Side-chain choices in a minibinder against VPS28

A tyrosine stands out from a helix in the N-terminal domain of VPS28, the vacuolar protein sorting-associated protein 28 homolog of Schizosaccharomyces pombe. It offers a binder both a ring to lean on and a hydroxyl for hydrogen bonding, with serines and small nonpolar residues nearby. All structures and binding effects described here come from computation rather than measurement.

The target sequence is: EYYDLNLLEKETSEENNFHTKNQQVREDLSILYSILVALEQLEKAFTKDAVSTSDFNSTCELLIQQWESCFSDERVTQAFGSFEDFCSKYRLQCPRAIKRIQEGISDERSQ

The starting design, a helical minibinder of 94 residues, is: MTTLEKLQKHFNIAFQLFSKLADLLPKGISEKTHVKLAKIIAKAFRKILKKMAEEAKTAVDKIIAEIYANNVQEMLEFAKEIYKEHEAAEEAAN

Structure prediction before any mutation:
């Protein structure tokens, strides 16, 4: 199944030289999207006691570090906009994830 | 490489492939071919992620693998919207 994907990658890489900056921003937006999806479900699982506090906290810390890495690029920050705009546009409902990200690492109560 | 890192890598690779596939539309690939290739990509990555969920050793890894597998189709729609915005901005030139 990856065989056709490799051929597609070859054809697009030659033309992507003109779109490298925009492609990097789109890739970072996909990372941000995936973090919101994962973090929201982890928050729900934690509320249901489906994950340990230790595993939950360590995983959230990793996801937030990845978020901050992507947001260090002003192009990504400008393309993302606000949480309200991004989530409304792509129909995400992730209030728990947003709260966790906005509180950041300053909420480190577990050890 | 941890299981979480592998899961995130697969999810991001799927997005990159969907985004690159969307870039082919203005270059002559038909809409029918685009849909067919997108479905092949989505099916392949969903299958990989579901296998990782079945083999996951922790509840966290299983939950993340399952949610990523269930969201590959939404990722395709997200990639198409991002691509459409990119094309509109370039053609507007202002």
């Amino acid at each position: 199944e990856y065989y056709d994907l490799n051929l597609l990658e070859k054809e697009t890489s030659e033309e992507n030289n003109f779109h490298t900056k925009n492609q990097q921003v789109r890739e970072d937006l996909s990372i941000l999207y995936s973090i919101l999806v994962a973090l929201e479900q982890l928050e729900k699982a934690f509320t249901k006691d489906a994950v340990s506090t230790s595993d939950f906290n360590s995983t959230c810390e990793l996801l937030i570090q990845q978020w901050e890495s992507c947001f260090s690029d002003e192009r990504v920050t400008q393309a993302f906009g606000s949480f309200e705009d991004f989530c409304s546009k792509y129909r995400l409902q992730c209030p728990r994830a947003i709260k966790r990200i906005q509180e950041g690492i300053s909420d480190e109560r577990s050890q | 490489m941890t299981t979480l890192e592998k899961l995130q890598k697969h999810f991001n690779i799927a997005f990159q492939l969907f985004s690159k596939l969307a870039d082919l539309l203005p270059k002559g690939i038909s809409e029918k071919t685009h849909v067919k290739l997108a479905k092949i990509i989505a099916k392949a990555f969903r299958k990989i992620l579901k296998k990782m969920a079945e083999e996951a050793k922790t509840a966290v890894d299983k939950i993340i693998a399952e949610i990523y597998a269930n969201n590959v189709q939404e990722m395709l729609e997200f990639a198409k919207e991002i691509y459409k915005e990119h094309e509109a901005a370039e053609e507007a030139a202002n």

That tyrosine is target Y33. The binder's first and third helices lie along the surface around it, while its second helix reaches the target's N-terminus. Every mutation is in the binder, and each mutant is made from and compared with the current lead, the best design so far, beginning with the starting design.

Would the Y68L+M75S mutant bind the target more weakly than the current lead, or more strongly? Far more weakly, by prediction. In the third helix, binder Y68 rests on target S34 and A38, while binder M75 only grazes target Y33. With both side chains shortened, the binder has no reliable placement. The lost ring is the likelier cause, given its closer contact, but the pair does not separate the two effects.

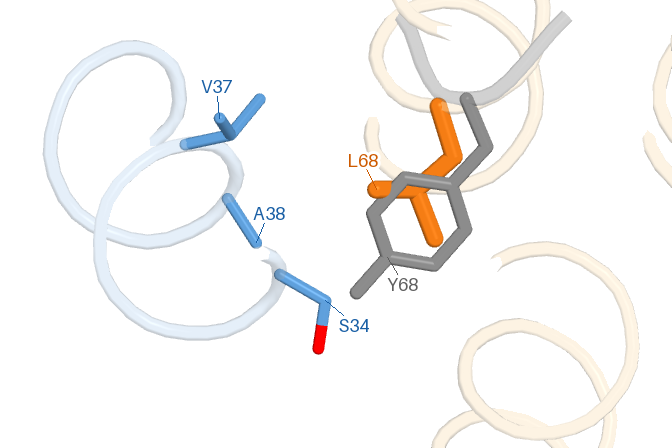
Y68L beside target S34, V37 and A38, with the old side chain gray, the new one orange and target residues blue, as in every close-up. Only one of the repeated predictions is pictured each time, with dashes for its possible hydrogen bonds; the text goes by what most predictions agree on, which may be fewer bonds.

Might the F45I mutant be expected to bind more poorly? No; it is predicted to bind far better, and it becomes the current lead. Binder F45, in the second helix, just brushes target L5, and isoleucine makes no lasting target contact. The binder shifts, however, bringing its N12 against target S30, its F15 against target L29 and its I63 against target A50, while its E85 loses a salt bridge to target K89. The benefit seems indirect: a smaller side chain may let the helices settle differently.

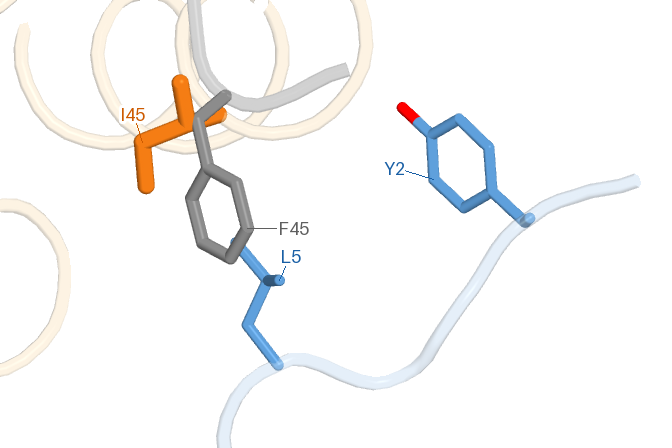
F45I with target Y2 and L5.

Would dropping K36R+F78N from the panel mean missing a better binder? Yes; it is predicted to bind better, and both mutations are carried forward. Binder position 36 has no stable target contact with either side chain. In the third helix, binder F78 lies against target Y33, Y90 and L92, whereas asparagine meets target R91. Binder F15 and S19 now reach target Y90, and that serine also hydrogen bonds to target R26. Removing the ring may make room for the first helix, though neither mutation can be credited alone.

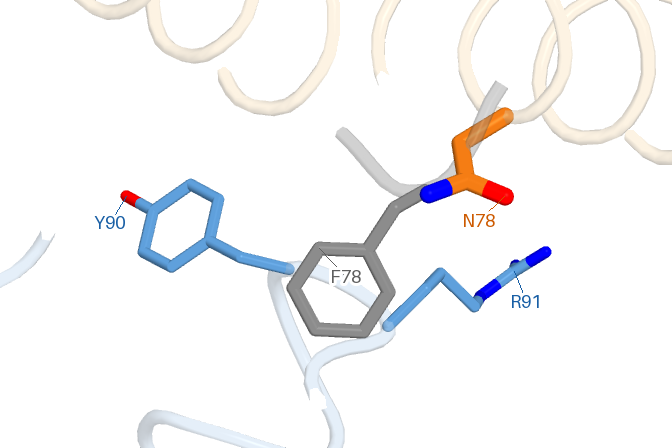
F78N with target Y90 and R91, the old binder laid onto the new pose.

Would S19E compromise the binder's hold on the target? Unlikely; the predicted hold stays about the same, and the current lead stands. Binder S19 hydrogen bonds to target R26 and touches target Y90. Glutamate gives up the arginine and hydrogen bonds to the tyrosine instead, plausibly an even trade. Placing an acid near an arginine does not guarantee a salt bridge.

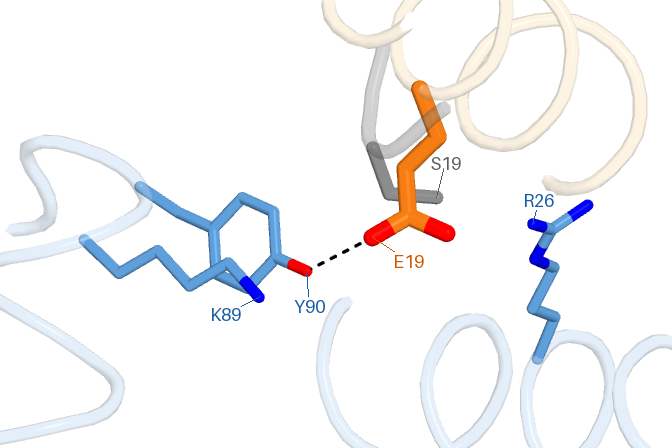
S19E with target R26, K89 and Y90.

Is D23Y affinity-enhancing, affinity-reducing or affinity-neutral? Neutral, as computed, so it is not kept. Binder D23, in the first helix, forms salt bridges with target R26 and K89. Tyrosine loses both, but lies against target K89 and hydrogen bonds to its backbone. Together with new hydrogen bonds from binder Q8 and N12 to target serines, this may offset the missing charge.

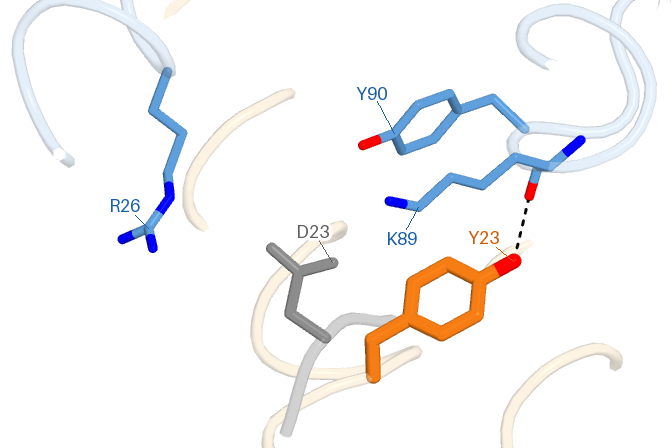
D23Y with target R26, K89 and Y90.

Would Y68F+N71I bind more weakly than the current lead, or more strongly? More weakly, the prediction says. Binder Y68 hydrogen bonds to the backbone of target S34, and binder N71 to target Y33. The replacements touch the same neighbours but cannot make these bonds, and the binder shifts. This suggests that polar groups matter in the middle of the third helix, without showing which loss costs more.

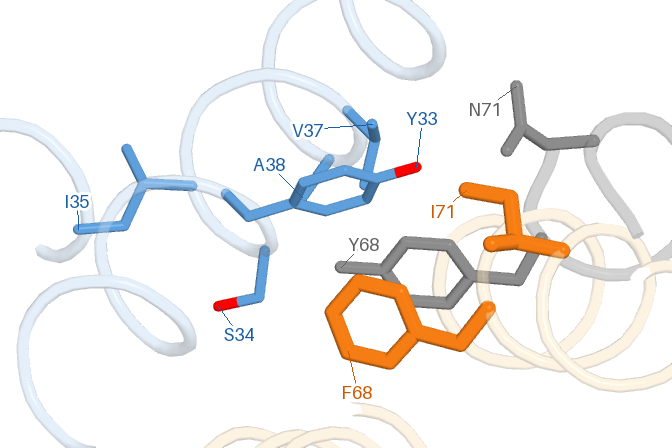
Y68F+N71I with target Y33, S34, I35, V37 and A38.

Might F11H+V60I be expected to bind more poorly? No; predicted binding is similar, and neither mutation is kept. Histidine at binder position 11 meets target Y33, S34 and V37 just as phenylalanine does, perhaps because both are flat rings. In the third helix, binder V60 touches target V51, D55 and T59, while isoleucine retains only the aspartate. A new salt bridge between binder K9 and target E1 may help compensate.

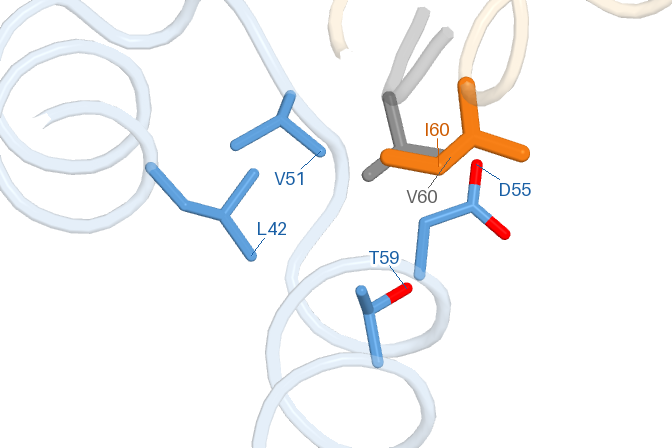
V60I with target L42, V51, D55 and T59.

Would leaving out F18L mean missing a better binder? No, it is expected to bind about the same, and the current lead is unchanged. Binder F18, in the first helix, leans on target Y90, and the smaller leucine has no persistent target contact. That particular meeting of rings appears dispensable.

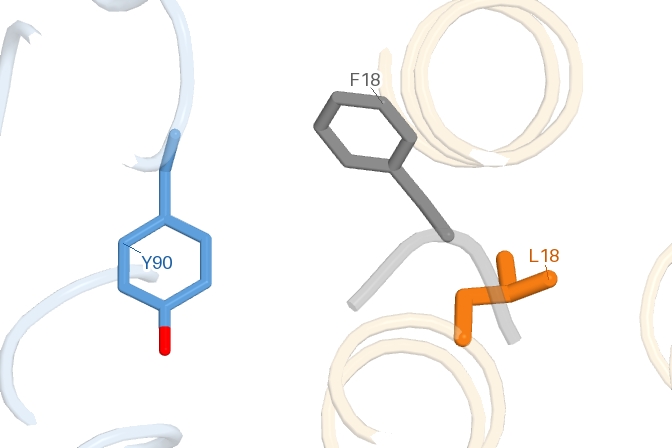
F18L with target Y90.

Would N12I loosen the binder's grip? Probably not; the modelled grip is much the same, so asparagine stays. Binder N12 sits against target S30, and isoleucine adds a nonpolar contact with target I31. Farther along the first helix, binder Q16 loses its contacts with target Q23, R26 and E27, which may cancel any gain.

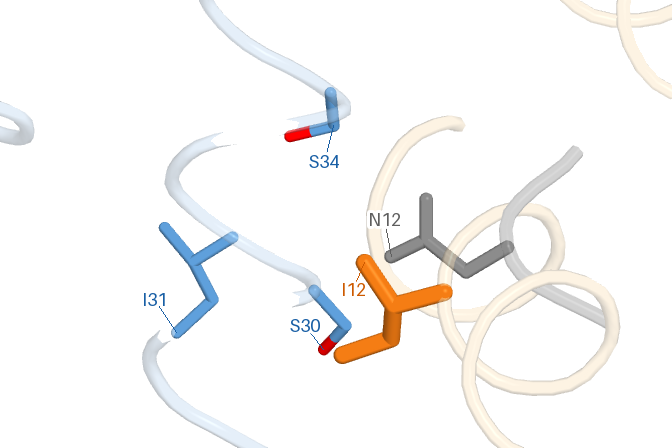
N12I with target S30, I31 and S34.

Does E85L enhance affinity, reduce it or leave it alone? It enhances predicted affinity and joins the current lead. Binder E85, late in the third helix, forms a salt bridge with target R91, whereas leucine has no regular partner on the target. The binder repositions: its N12 gains contact with target I31 and a hydrogen bond to target S34, and its I41 meets target L8. The salt bridge may have been holding it in a less favorable position.

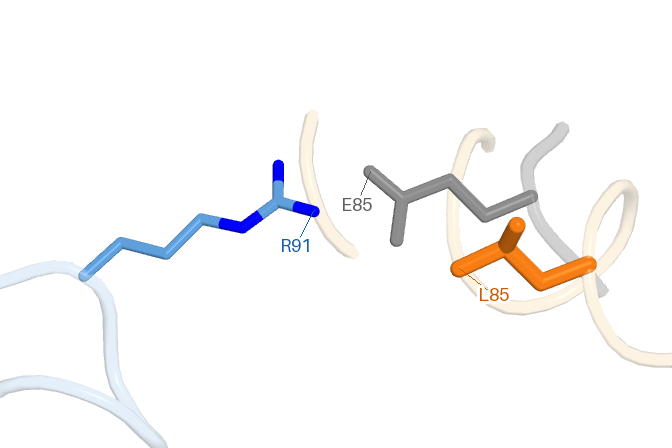
E85L with target R91.

Would I13K bind more weakly than the current lead, or more strongly? Probably neither; the two are predicted to be roughly equal, and it is not kept. Binder I13, in the first helix, has no consistent target contact, while lysine forms a salt bridge with target E9. Such pairs often gain little because water competes for both charges, and here binder V60 and I63 also lose touch with target L42 and A45, respectively.

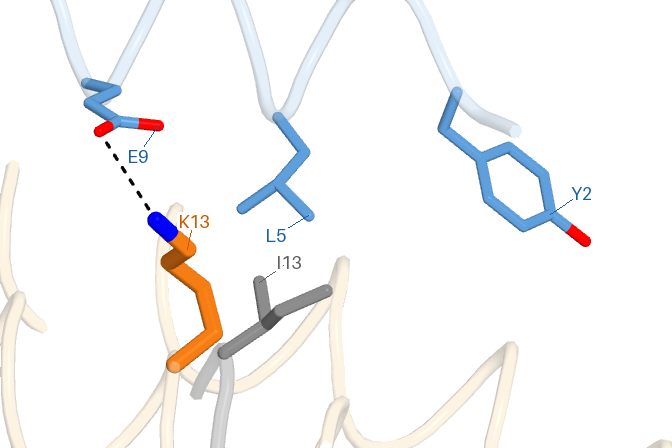
I13K with target Y2, L5 and E9.

Might D23E be expected to bind more poorly? No; computed binding is similar, and aspartate stays. The longer glutamate preserves the salt bridge to target R26 but comes near the like charge of target E15. Elsewhere, binder K27 pairs with target E11, while binder N12 and Q16 lose hydrogen bonds to target serines. The changes appear to balance.

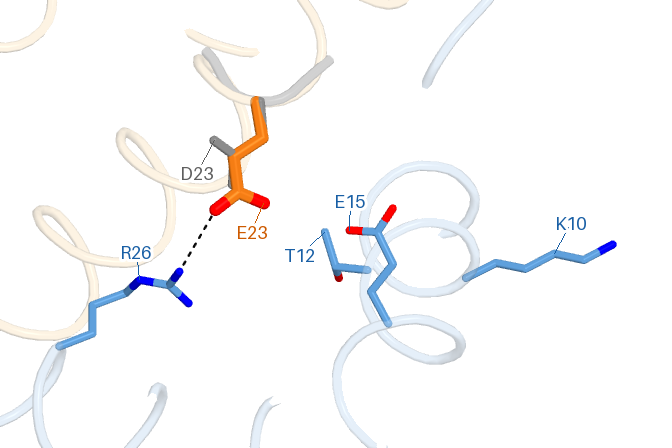
D23E with target K10, T12, E15 and R26.

Would dropping N71F from the panel mean missing a better binder? No, it can go; predicted binding declines. Binder N71 nestles against target Y33 and V37 and hydrogen bonds to that tyrosine. Phenylalanine keeps both neighbours and adds target L92, but loses the bond. As with the earlier mutant containing N71I, nonpolar contact seems a poor substitute for a polar partner to target Y33.

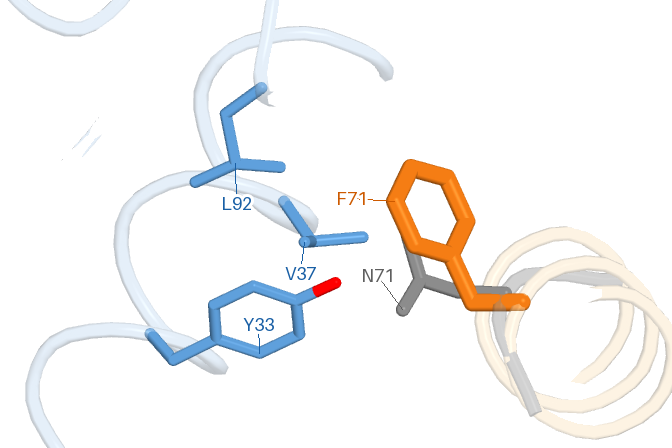
N71F with target Y33, V37 and L92.

Would Y68T compromise the binder's hold? Yes, the predicted hold is far weaker. Binder Y68 spreads across target S34, V37 and A38 and hydrogen bonds to the serine's backbone. With threonine, no dependable bound arrangement emerges. Small target side chains leave room for a large ring here, and threonine, although it also has a hydroxyl, is probably too short to fill that space.

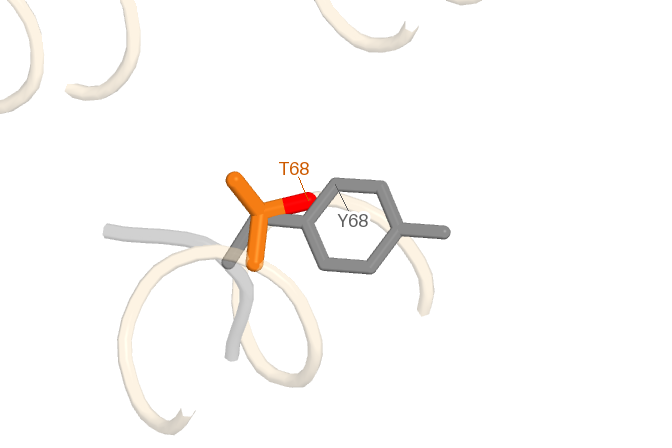
Y68T, with the old binder laid onto the new pose.

Is L37V+Y68T affinity-enhancing, affinity-reducing or affinity-neutral? Strongly affinity-reducing, by prediction. Binder L37, in the second helix, touches target L8, and binder Y68 covers the patch around target S34. With both shortened, the binder cannot be placed with confidence. Y68T alone produces a large decline, so this pair says little about L37V beyond its failure to rescue the loss.

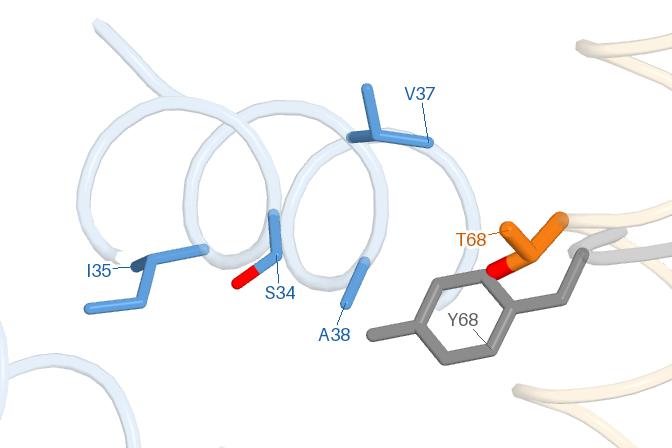
Y68T with target S34, I35, V37 and A38.

Would V60H bind more weakly than the current lead, or more strongly? Probably neither; predicted binding is roughly equal, and valine stays. Binder V60 fits among target L42, V51, D55 and T59. Histidine keeps contact with target D55 and hydrogen bonds to target T59. This patch is partly nonpolar and partly polar, which may let it accept either side chain.

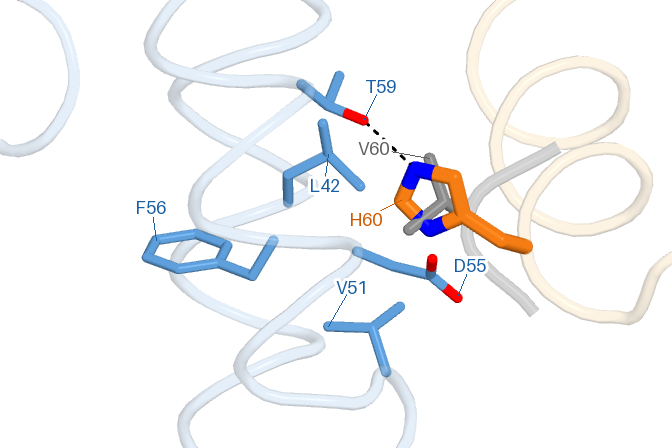
V60H with target L42, V51, D55, F56 and T59.

Might I13M be expected to bind more poorly? No; similar binding is expected, and the current lead stands. Binder I13 does not steadily engage the target, and methionine only skims target E9. Taken with I13K, this suggests a tolerant position at the edge of the interface.

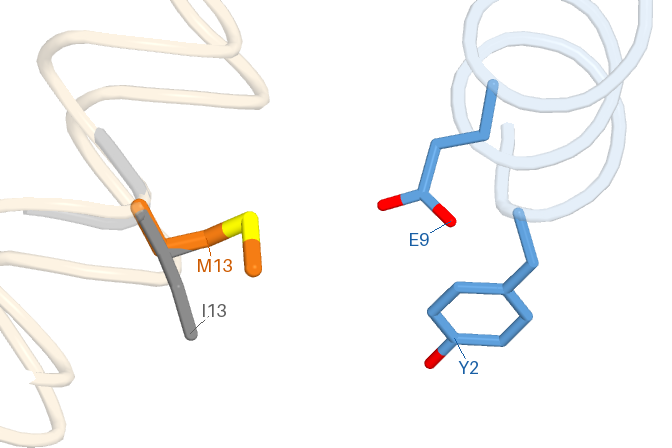
I13M with target Y2 and E9.

Would setting aside N12Q+S19E mean missing a better binder? No, it is predicted to bind about the same and is not carried forward. Glutamine at binder position 12 reproduces asparagine's contacts with target S30 and I31 and its hydrogen bond to target S34. At binder position 19, glutamate again exchanges a hydrogen bond to target R26 for one to target Y90, so the overall chemistry changes little.

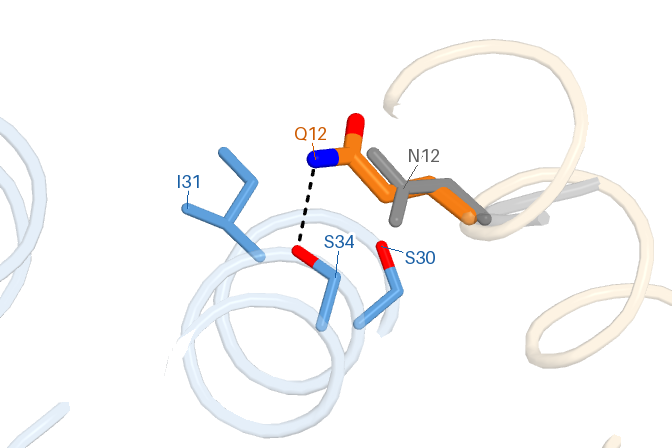
N12Q with target S30, I31 and S34.

Would V60N loosen the binder's grip? Yes, and severely, according to the prediction. Binder V60 contacts target L42, V51, D55 and T59, but the asparagine mutant finds no convincing position on the target. Polarity alone cannot explain this, since histidine is tolerated. Asparagine may lack both the nonpolar surface of valine or isoleucine and the reach of histidine's ring.

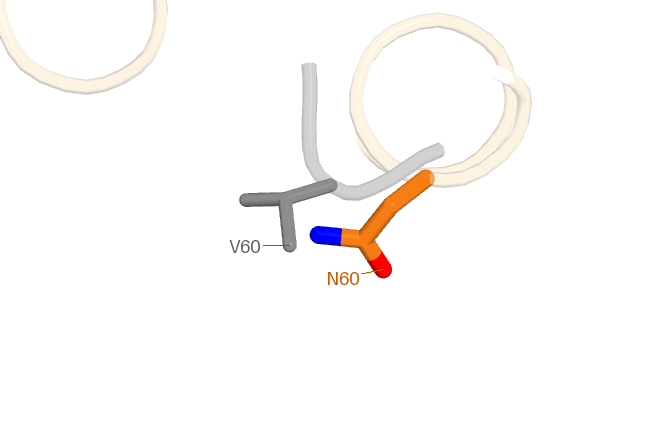
V60N, with the old binder laid onto the new pose.

The best design overall carries K36R+F45I+F78N+E85L. It is predicted to bind far better than the starting design, with a confidently modelled interface.

Its sequence is: MTTLEKLQKHFNIAFQLFSKLADLLPKGISEKTHVRLAKIIAKAIRKILKKMAEEAKTAVDKIIAEIYANNVQEMLENAKEIYKLHEAAEEAAN

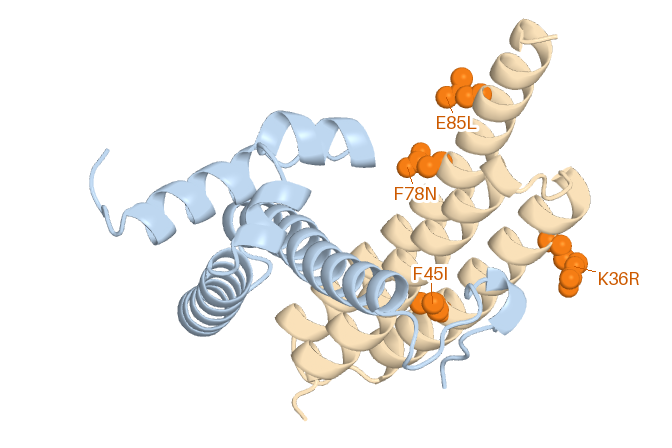
The whole final complex, with the target pale blue, the binder pale orange and side chains that differ from the start as orange spheres.

What, then, does this target want from a binder? The predictions favor a third helix built around three positions. Binder position 68 suits a large aromatic residue, with tyrosine covering target S34, V37 and A38 and bonding to the backbone. Binder position 71 suits a compact hydrogen-bonding partner for target Y33, such as asparagine. Binder position 60 suits valine, though histidine is tolerated, as is isoleucine alongside F11H.

In the modelled first helix, binder F11 and F15 lay their rings against target Y33, while binder N12, Q16, S19 and D23 supply polar contacts from target Q23 to S34. The substitutions tried in this helix make little difference. In the second helix, binder L37, I40 and I41 offer nonpolar surface to target L5 and L8.

The predictions also favor isoleucine at binder position 45, leucine at 85, and arginine at 36 together with asparagine at 78, apparently for how they let the rest of the binder sit. They argue against shrinking binder Y68, making binder N71 hydrophobic, or putting asparagine at binder position 60.